The face of the nucleotide exchange factor GrpE from Nitrososphaeria considered here poses a problem of mixed chemistry. Its helices display leucines and methionine among glutamates, lysines and amides, so a binder has to cover greasy patches while giving partners to the polar groups it buries. The binder is an antibody Fv, and every structure and binding effect below is computed rather than measured.

Target sequence: MTYEDLIHDSITFFENAQKRTMEKIEQTERESTKLQLNKELEAFEHLKGYWNQEKLRLELNKKYSSS

Starting design: VH: QVQLQESGPGLVKPSQTLSLTCSFSGFSFSKSLVYIGWIRQPSGKGLEWLAHIRSAGLERYNPSLKSRLTISKDTSKNQVSLKITSVTAADTAVYFCARLDSNDWKYDDWGQGTLVTVSS VL: DIQMTQSTSSLSASVGDRVTITCRASQDIGFMLSWYQQKPGKAVKLLIYYAVMLQSGVPSRFSGSGSGTDYTLTISSLQQEDFATYFCLQGGSYPYTFGQGTKLEIK

Predicted starting complex, target first:
Amino acid sequence: MTYEDLIHDSITFFENAQKRTMEKIEQTERESTKLQLNKELEAFEHLKGYWNQEKLRLELNKKYSSS
Amino acid sequence: QVQLQESGPGLVKPSQTLSLTCSFSGFSFSKSLVYIGWIRQPSGKGLEWLAHIRSAGLERYNPSLKSRLTISKDTSKNQVSLKITSVTAADTAVYFCARLDSNDWKYDDWGQGTLVTVSS
Amino acid sequence: DIQMTQSTSSLSASVGDRVTITCRASQDIGFMLSWYQQKPGKAVKLLIYYAVMLQSGVPSRFSGSGSGTDYTLTISSLQQEDFATYFCLQGGSYPYTFGQGTKLEIK
Repeated sequence: MTYEDLIHDSITFFENAQKRTMEKIEQTERESTKLQLNKELEAFEHLKGYWNQEKLRLELNKKYSSS
Repeated sequence: QVQLQESGPGLVKPSQTLSLTCSFSGFSFSKSLVYIGWIRQPSGKGLEWLAHIRSAGLERYNPSLKSRLTISKDTSKNQVSLKITSVTAADTAVYFCARLDSNDWKYDDWGQGTLVTVSS
Repeated sequence: DIQMTQSTSSLSASVGDRVTITCRASQDIGFMLSWYQQKPGKAVKLLIYYAVMLQSGVPSRFSGSGSGTDYTLTISSLQQEDFATYFCLQGGSYPYTFGQGTKLEIK
């Protein structure tokens, strides 16, 4: 397992978590539960963002290392 | 095609409440990973982020104005509204609404802006 | 709050020039920076997101670079339509904050 594989798998994991959470929000009538699910959705977005930043950092390091 | 348009009162007297509405189309607010937010620009000055809201009601506010701001949504009308209480001349600005794509963290669509003047 | 500094408020240049505009964050923002173009009477336009990614439909003469606290927007060959005001925006933490803007004027 490369670090690039870990980055890709992590981004995919949090994308799927976002999709599942959106589906739960659509099926939920209770407002307090919707609000909690939206906080979870925001957390998944931040975690995906972390791995997107790692992807960019790795891409830039490779570009400069190979020059 | 994504479109956002601001509407507001144009002129507001000091101490009153400023109300703004963002009407949007071309995307599903409820099925998209987006926020609708408000940004303002006083004449000759920089931009200031005010607040944003998600379709299920998760809200974030600029803490420097939080006690005076209320953001709200009407998903069935494709509208997001902002209220600013107790306005002063410092609230005179062009007000923009904009859509934040939270997947890529980018404001990829903005309204044209609406001028609000606070004057006696 | 994270402060964003665009040290140049106004810049004069000619068509064909290479132009650079910089933003400095008061703390590390981890590529959470975007660049916007503002013209009078028009909606604000996104140019660059995640500090380095070119938005779809934006000409390739625009590019972004930087990391950590220091970020740069580059226009490789200035065109007539590029005379505008440019802002950076950080999303590393709430509240989101903009740079003060750089007005690019015709020389």

Numbering runs sequentially along each chain, not by an antibody scheme. Each mutant is built on, and compared with, the best design so far.

Q: What is the verdict on heavy-chain Leu58 to Lys with light-chain Ile29 to His and Met32 to Gln: help, hindrance or neither?

A: A predicted hindrance, with no reliable binding arrangement. Heavy-chain Leu58, in CDR-H2, normally rests against target Lys39 and Glu42, where a lysine would meet both like and opposite charge. The light-chain swaps make residues near target Gln53 more polar, so the blame cannot be assigned.

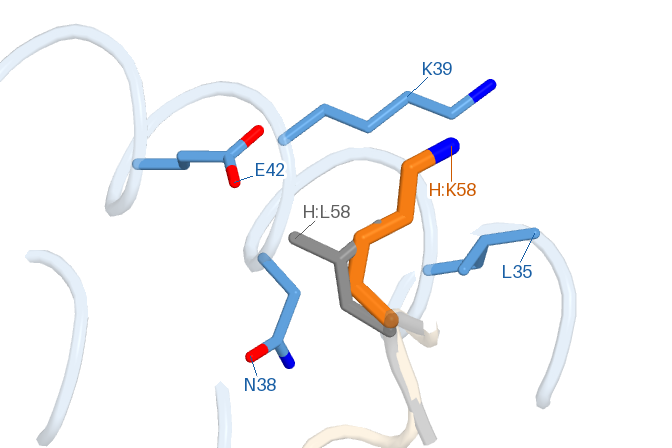
Heavy-chain Leu58 to Lys, overlaid on the earlier pose by target Lys39 and Glu42, with the old side chain gray, the new orange and target residues blue. Throughout, dashed lines are the polar contacts of just the one model drawn; the text follows the consensus of the predictions, so the two can differ.

Q: Is binding gained or reduced with heavy-chain Leu33 to Trp and Leu58 to Ile?

A: Greatly reduced, the prediction says, and the placement becomes uncertain. Heavy-chain Leu33, in CDR-H1, fits against target Gln18, Met22 and Leu41. Both swaps stay hydrophobic, which points to shape: tryptophan is much bulkier, and isoleucine branches closer to the backbone.

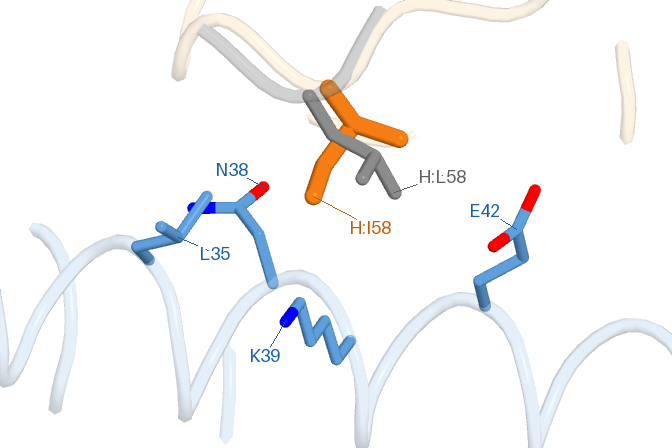
Heavy-chain Leu58 to Ile beside target Leu35, Asn38, Lys39 and Glu42.

Q: Is the mutant with heavy-chain Leu33 to Asp and Tyr35 to Gly, plus light-chain Phe31 to Leu, affinity-enhancing, affinity-reducing or neutral?

A: Strongly affinity-reducing in the model, which cannot place it convincingly. Aspartate brings charge to a greasy patch, and glycine removes the hydrogen bond to target Glu42. Leucine shrinks the CDR-L1 side chain covering target Leu56, Arg57 and Leu60. Any of these could contribute.

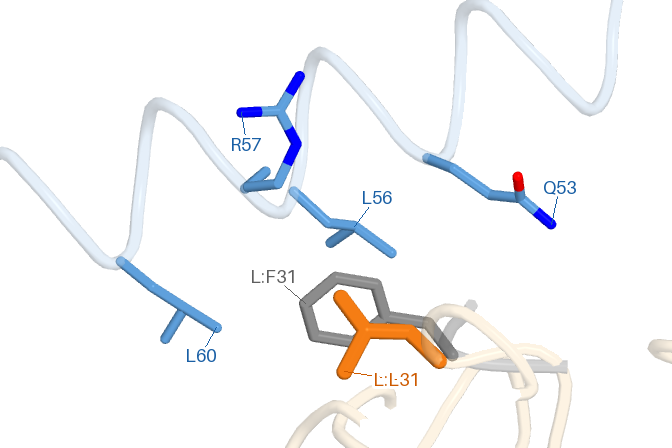
Light-chain Phe31 to Leu, overlaid on the earlier pose by target Leu56, Arg57 and Leu60.

Q: Is the effect of heavy-chain Arg54 to Asn and Ser102 to Leu, with light-chain Val52 to Ile, positive, negative or null?

A: Very negative for predicted affinity, with no dependable pose. Target Glu45 had a salt bridge from heavy-chain Arg54 and a hydrogen bond from heavy-chain Ser102. Losing both plausibly strands its carboxylate, though the light-chain swap near target Leu56 may also matter.

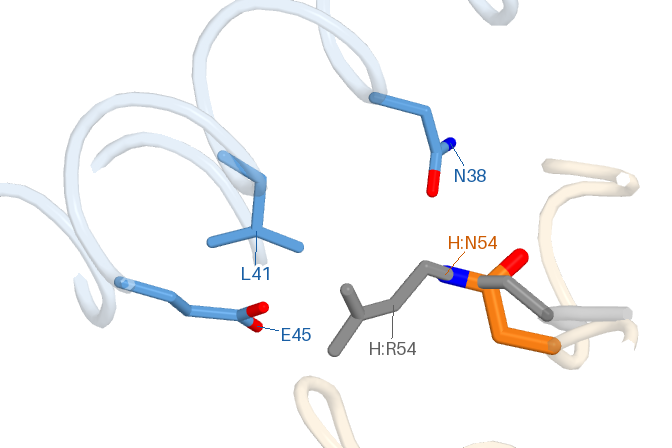
Heavy-chain Arg54 to Asn, overlaid on the earlier pose by target Asn38, Leu41 and Glu45.

Q: Does the mutant with heavy-chain Ala56 to Gly and light-chain Met32 to Asn bind less well than the best design so far?

A: No, it is predicted to bind better, and both swaps carry forward. Where methionine merely leaned on target Gln53, asparagine hydrogen-bonds to it, a natural pairing of amides. Glycine trades alanine's contact with target Asn38 for a light brush along Lys34, Leu35 and Asn38. Heavy-chain Trp105 also settles against target Glu45 and His46.

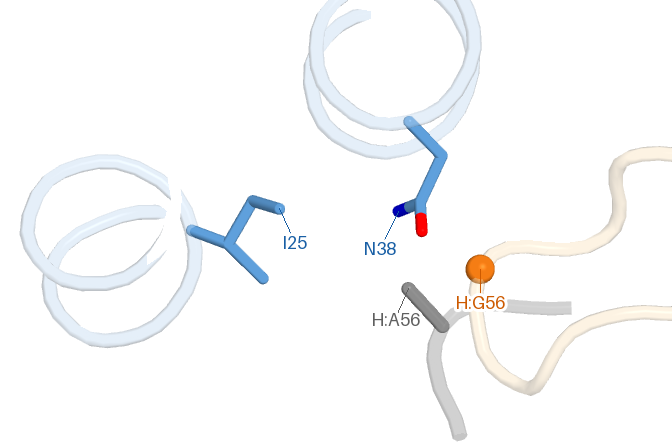
Heavy-chain Ala56 to Gly near target Ile25 and Asn38.

Q: Do heavy-chain Arg54 to Ser and light-chain Phe31 to Gln help, hinder or do neither?

A: They hinder predicted binding badly, leaving no trustworthy arrangement. Serine is too short and uncharged to replace arginine's bonds to target Asn38 and Glu45. Glutamine is a polar substitute for a ring lying across target Leu56 and Leu60.

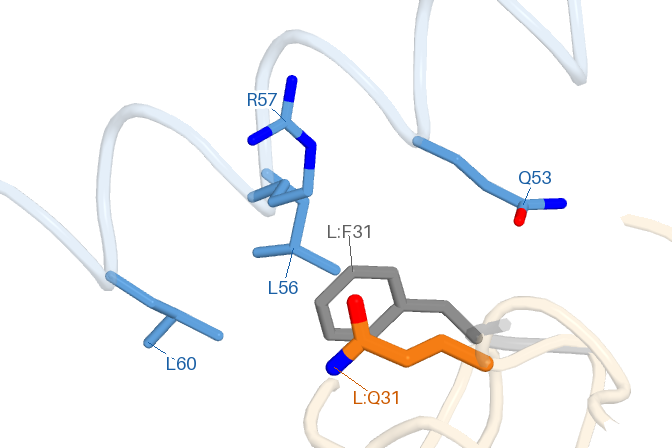
Light-chain Phe31 to Gln, overlaid on the earlier pose by target Gln53, Leu56, Arg57 and Leu60.

Q: With heavy-chain Leu33 to Ile and light-chain Tyr94 to Trp, is binding gained or reduced?

A: Reduced, by prediction. Isoleucine keeps target Met22 but no longer reaches Leu41. Tryptophan, in CDR-L3, loses the hydrogen bond that tyrosine's hydroxyl gave target Glu42, and heavy-chain Trp105 leaves target Glu45. Even conservative swaps can miss their partners.

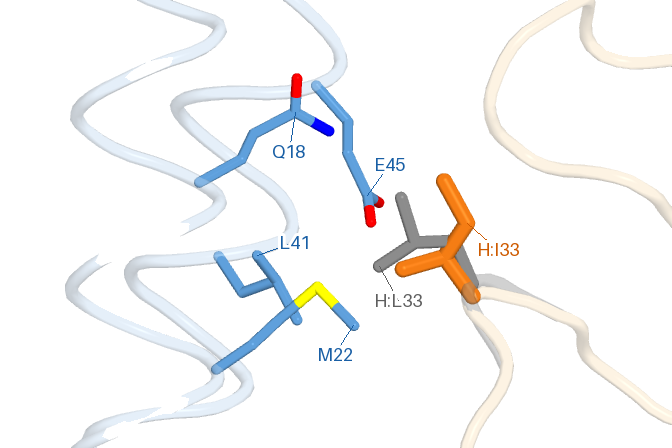
Heavy-chain Leu33 to Ile among target Gln18, Met22, Leu41 and Glu45.

Q: How would you classify heavy-chain Tyr35 to Phe with Arg60 to Ser: affinity-enhancing, affinity-reducing or neutral?

A: Affinity-reducing, as modelled. Target Glu42 loses both the tyrosine's hydrogen bond and the arginine's salt bridge, and the phenylalanine only grazes it. That probably leaves the acid undercompensated. Heavy-chain Arg54 also drops its hydrogen bond to target Asn38.

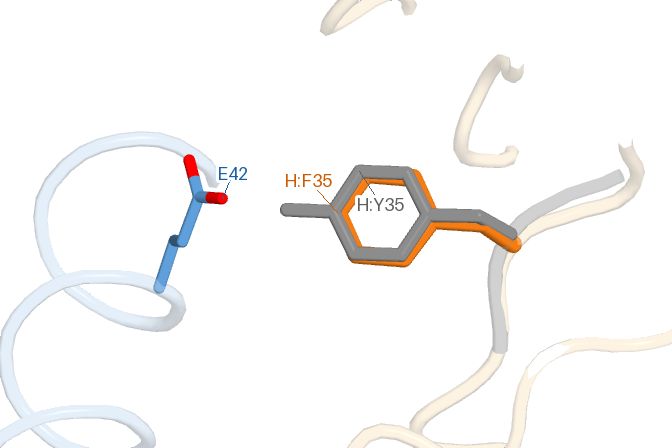
Heavy-chain Tyr35 to Phe beside target Glu42.

Q: Do light-chain Gly30 to Asp and Phe31 to Tyr have a positive, negative or null effect?

A: A sharply negative one on computed affinity. Aspartate gains a salt bridge with target Arg57, but the tyrosine retains only Leu60, giving up Gln53, Leu56 and Arg57. An exposed ion pair seems poor compensation for that coverage, whichever swap displaced the ring.

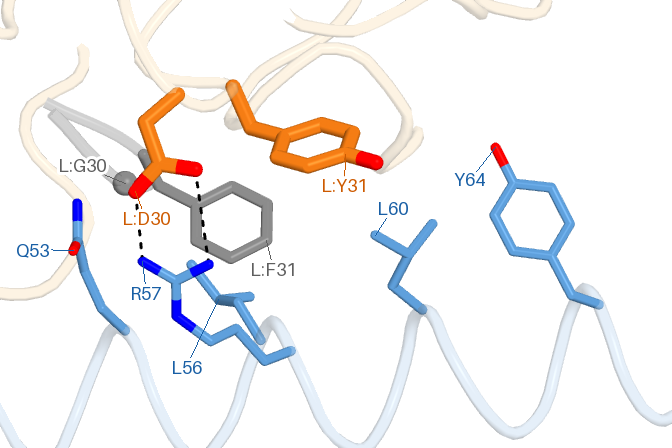
Light-chain Gly30 to Asp and Phe31 to Tyr by target Gln53, Leu56, Arg57 and Leu60.

Q: Does the mutant with heavy-chain Tyr35 to Ala and Ser102 to Thr bind less well than the best design so far?

A: No, predicted binding improves, and both swaps are kept. Threonine, in CDR-H3, preserves the hydrogen bond to target Glu45. Alanine abandons target Glu42, yet heavy-chain Gly56 gains backbone hydrogen bonds to target Leu35 and Asn38, and heavy-chain Lys31 meets target Glu26. Removing the ring may let CDR-H2 settle closer. With tyrosine dispensable here, the earlier Tyr35 to Phe mutant perhaps suffered more from losing heavy-chain Arg60.

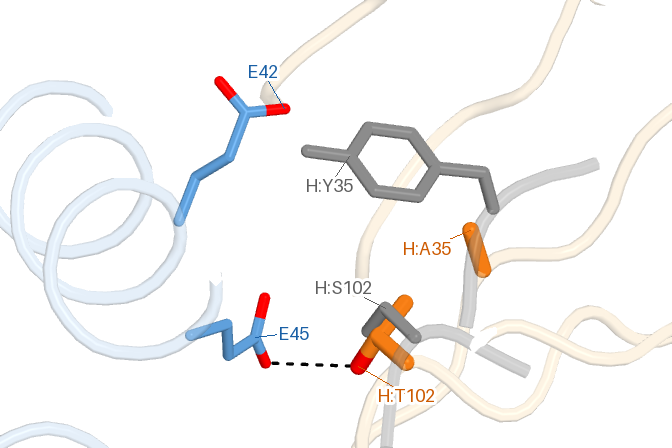
Heavy-chain Tyr35 to Ala and Ser102 to Thr by target Glu42 and Glu45.

Q: Are heavy-chain Ser30 to Glu and Thr102 to Ser, with light-chain Val52 to Ile, a help, a hindrance or neither?

A: A major predicted hindrance, with the pose left unresolved. Glutamate near target Glu26 could repel it, and isoleucine may crowd target Leu56, which valine now contacts. Serine previously bonded to target Glu45, so lost hydrogen-bonding ability is an unlikely explanation.

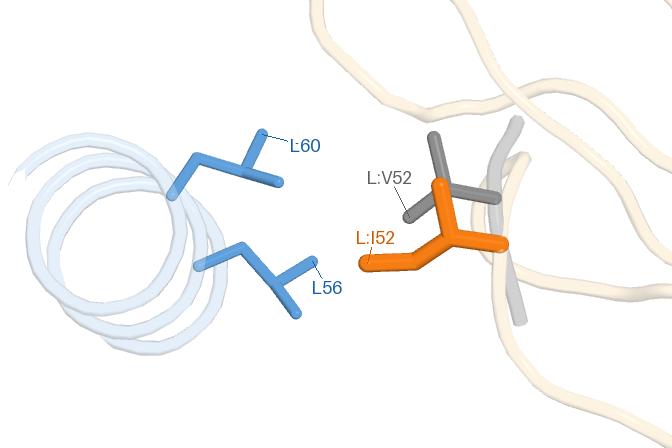
Light-chain Val52 to Ile beside target Leu56 and Leu60.

Q: Is binding gained or reduced with light-chain Asn32 to Phe and Tyr50 to Phe?

A: Heavily reduced in the prediction, and no clear placement emerges. The first swap removes the amide bonded to target Gln53; the second takes the hydroxyl from a CDR-L2 ring against target Asn52. The two phenylalanines might compete for room, but that is conjecture.

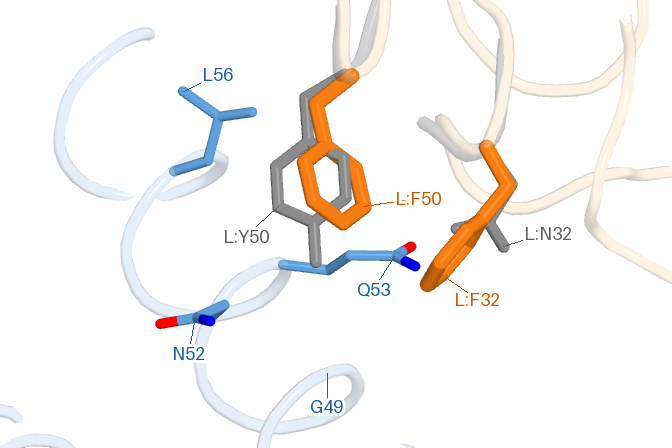
Light-chain Asn32 to Phe and Tyr50 to Phe, overlaid on the earlier pose by target Asn52, Gln53 and Leu56.

Q: Is heavy-chain Glu59 to Lys with light-chain Tyr50 to Phe affinity-enhancing, affinity-reducing or neutral?

A: Markedly affinity-reducing, as computed. The antibody adopts a different pose, with the phenylalanine against target Phe13, Phe14, Phe44 and Leu47. Heavy-chain position 59 has no lasting target contact either way, so the contacts do not explain the move.

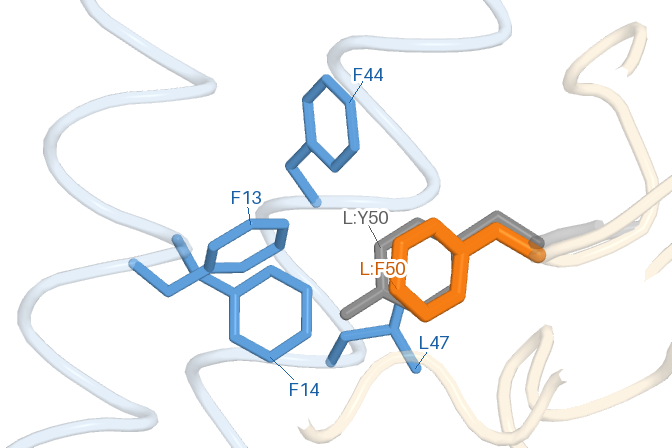
Light-chain Tyr50 to Phe by target Phe13, Phe14, Phe44 and Leu47, with the old binder overlaid on the new pose.

Q: Is the effect of light-chain Tyr50 to Phe, Met53 to Lys and Gly91 to Leu positive, negative or null?

A: Positive for predicted affinity, and all three carry forward. The ring now spans target Asn52, Gln53 and Leu56, while the lysine and leucine make no consistent target contact. Heavy-chain Arg54 gains contact with target Glu42, although light-chain Phe31 and Asn32 lose their hydrogen bonds to target Gln53. Given its earlier showings, this phenylalanine's value seems to depend on its company.

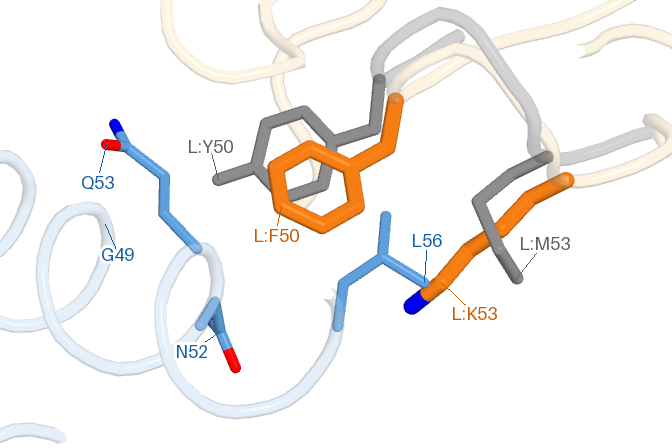
Light-chain Tyr50 to Phe and Met53 to Lys near target Asn52, Gln53 and Leu56.

Q: Does the mutant with heavy-chain Ile36 to Leu and light-chain Asn32 to Phe bind less well than the best design so far?

A: No, about as well by prediction, and it is not adopted. The phenylalanine lies against target Gly49, Tyr50 and Gln53, where asparagine had only a glancing contact. Heavy-chain position 36 stays off the target, but heavy-chain Gly56 loses its backbone bond to target Leu35, so gains and losses may cancel. This design evidently has room for both light-chain phenylalanines, at 32 and 50.

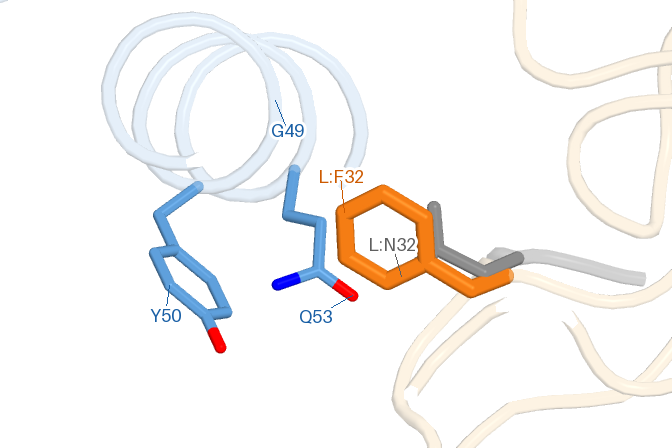
Light-chain Asn32 to Phe by target Gly49, Tyr50 and Gln53.

Q: What is the verdict on heavy-chain Lys31 to Tyr and Leu33 to Ile: help, hindrance or neither?

A: A hindrance to modelled binding. Tyrosine only skims target Glu26, a more natural neighbour for lysine, and isoleucine again misses target Leu41. Heavy-chain Gly56 loses its bond to target Leu35, and new hydrogen bonds to target Gln18 and Gln53 apparently fail to compensate.

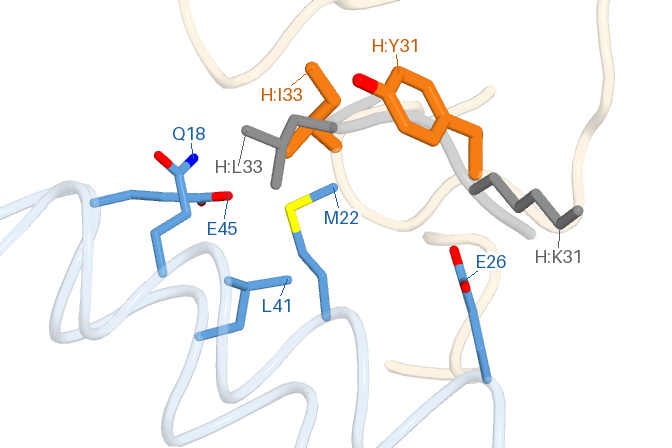
Heavy-chain Lys31 to Tyr and Leu33 to Ile near target Met22, Glu26 and Leu41.

Q: Is binding gained or reduced with heavy-chain Ser30 to Leu, Lys31 to Asn and Arg54 to Glu?

A: Predicted binding is drastically reduced, with no credible pose. Glutamate puts negative charge where arginine faced target Glu42 and Glu45, making repulsion the likeliest culprit. The other swaps add bulk near target Met22 and remove positive charge beside target Glu26.

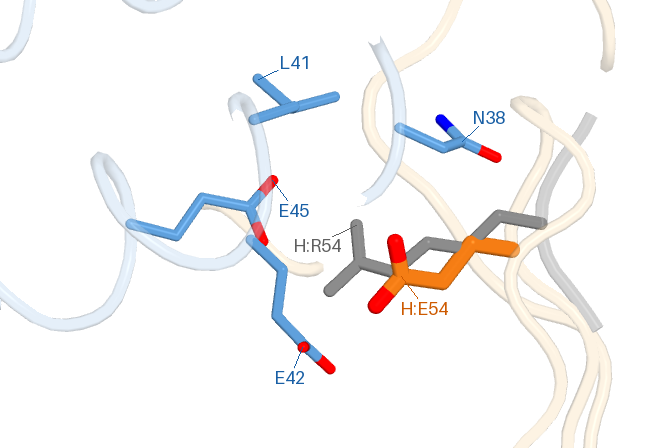
Heavy-chain Arg54 to Glu, overlaid on the earlier pose by target Asn38, Glu42 and Glu45.

Q: Would you call heavy-chain Ser32 to Val with Gly56 to Phe affinity-enhancing, affinity-reducing or neutral?

A: Strongly affinity-reducing, by prediction. Valine loses serine's faint contact with target Met22. Phenylalanine reaches target Met22, Ile25 and Leu41, but its backbone no longer bonds to Leu35. Heavy-chain Gly57 loses its bond to target Asn38, and heavy-chain Leu58 leaves target Leu35. The ring probably pries the loop off the helix.

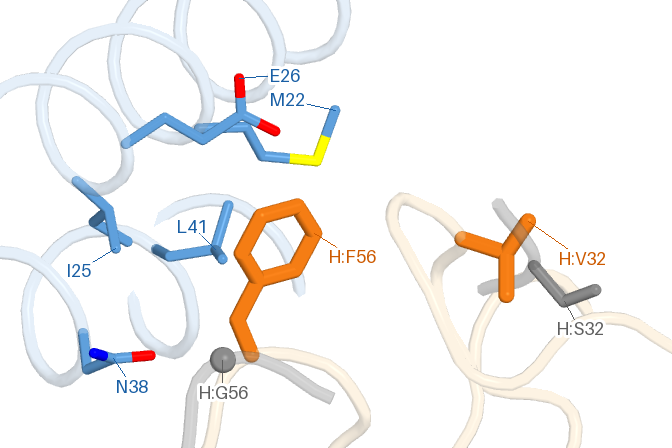
Heavy-chain Ser32 to Val and Gly56 to Phe by target Met22, Ile25, Asn38 and Leu41, with the old binder overlaid on the new pose.

The best design overall carries heavy-chain Tyr35 to Ala, Ala56 to Gly and Ser102 to Thr, plus light-chain Met32 to Asn, Tyr50 to Phe, Met53 to Lys and Gly91 to Leu. It is predicted to bind far better than the start, with a confidently modelled interface.

Final design: VH: QVQLQESGPGLVKPSQTLSLTCSFSGFSFSKSLVAIGWIRQPSGKGLEWLAHIRSGGLERYNPSLKSRLTISKDTSKNQVSLKITSVTAADTAVYFCARLDTNDWKYDDWGQGTLVTVSS VL: DIQMTQSTSSLSASVGDRVTITCRASQDIGFNLSWYQQKPGKAVKLLIYFAVKLQSGVPSRFSGSGSGTDYTLTISSLQQEDFATYFCLQLGSYPYTFGQGTKLEIK

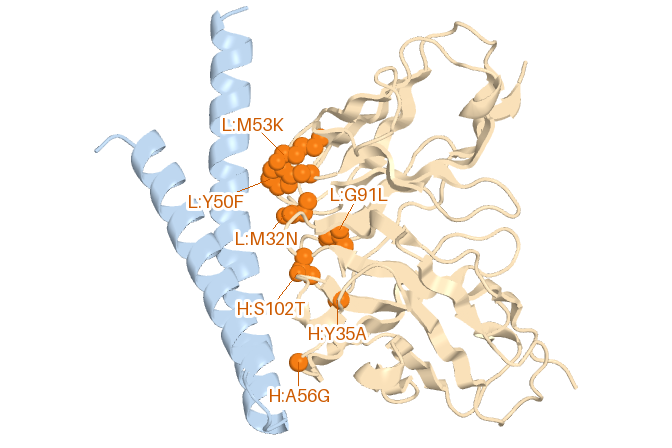
The whole final complex, with the target pale blue, the binder pale orange and side chains that differ from the start as orange spheres.

So what does this target want? The swaps came in groups, so individual roles are inferred, but the predictions favor positive charge and hydrogen-bond donors at its central glutamates. Heavy-chain Arg54 and Thr102 serve target Glu45, while heavy-chain Arg60 and light-chain Tyr94 serve target Glu42. Alongside, heavy-chain Asn103 bonds to target Lys48 and heavy-chain Trp105 rests on target His46.

They also favor small residues at heavy-chain 35 and 56, with the CDR-H2 backbone and heavy-chain Leu58 close against target Leu35 and Asn38. The greasy patches call for particular shapes: heavy-chain Leu33 between target Met22 and Leu41, light-chain Phe31 across target Leu56 and Leu60, and, in suitable company, light-chain Phe50 beside target Leu56.

The predictions argue against replacing heavy-chain Arg54, putting acids near the target's glutamates, reshaping heavy-chain Leu33 or light-chain Phe31, and adding bulk at heavy-chain 56. A new contact appears to earn little when it disturbs these existing ones.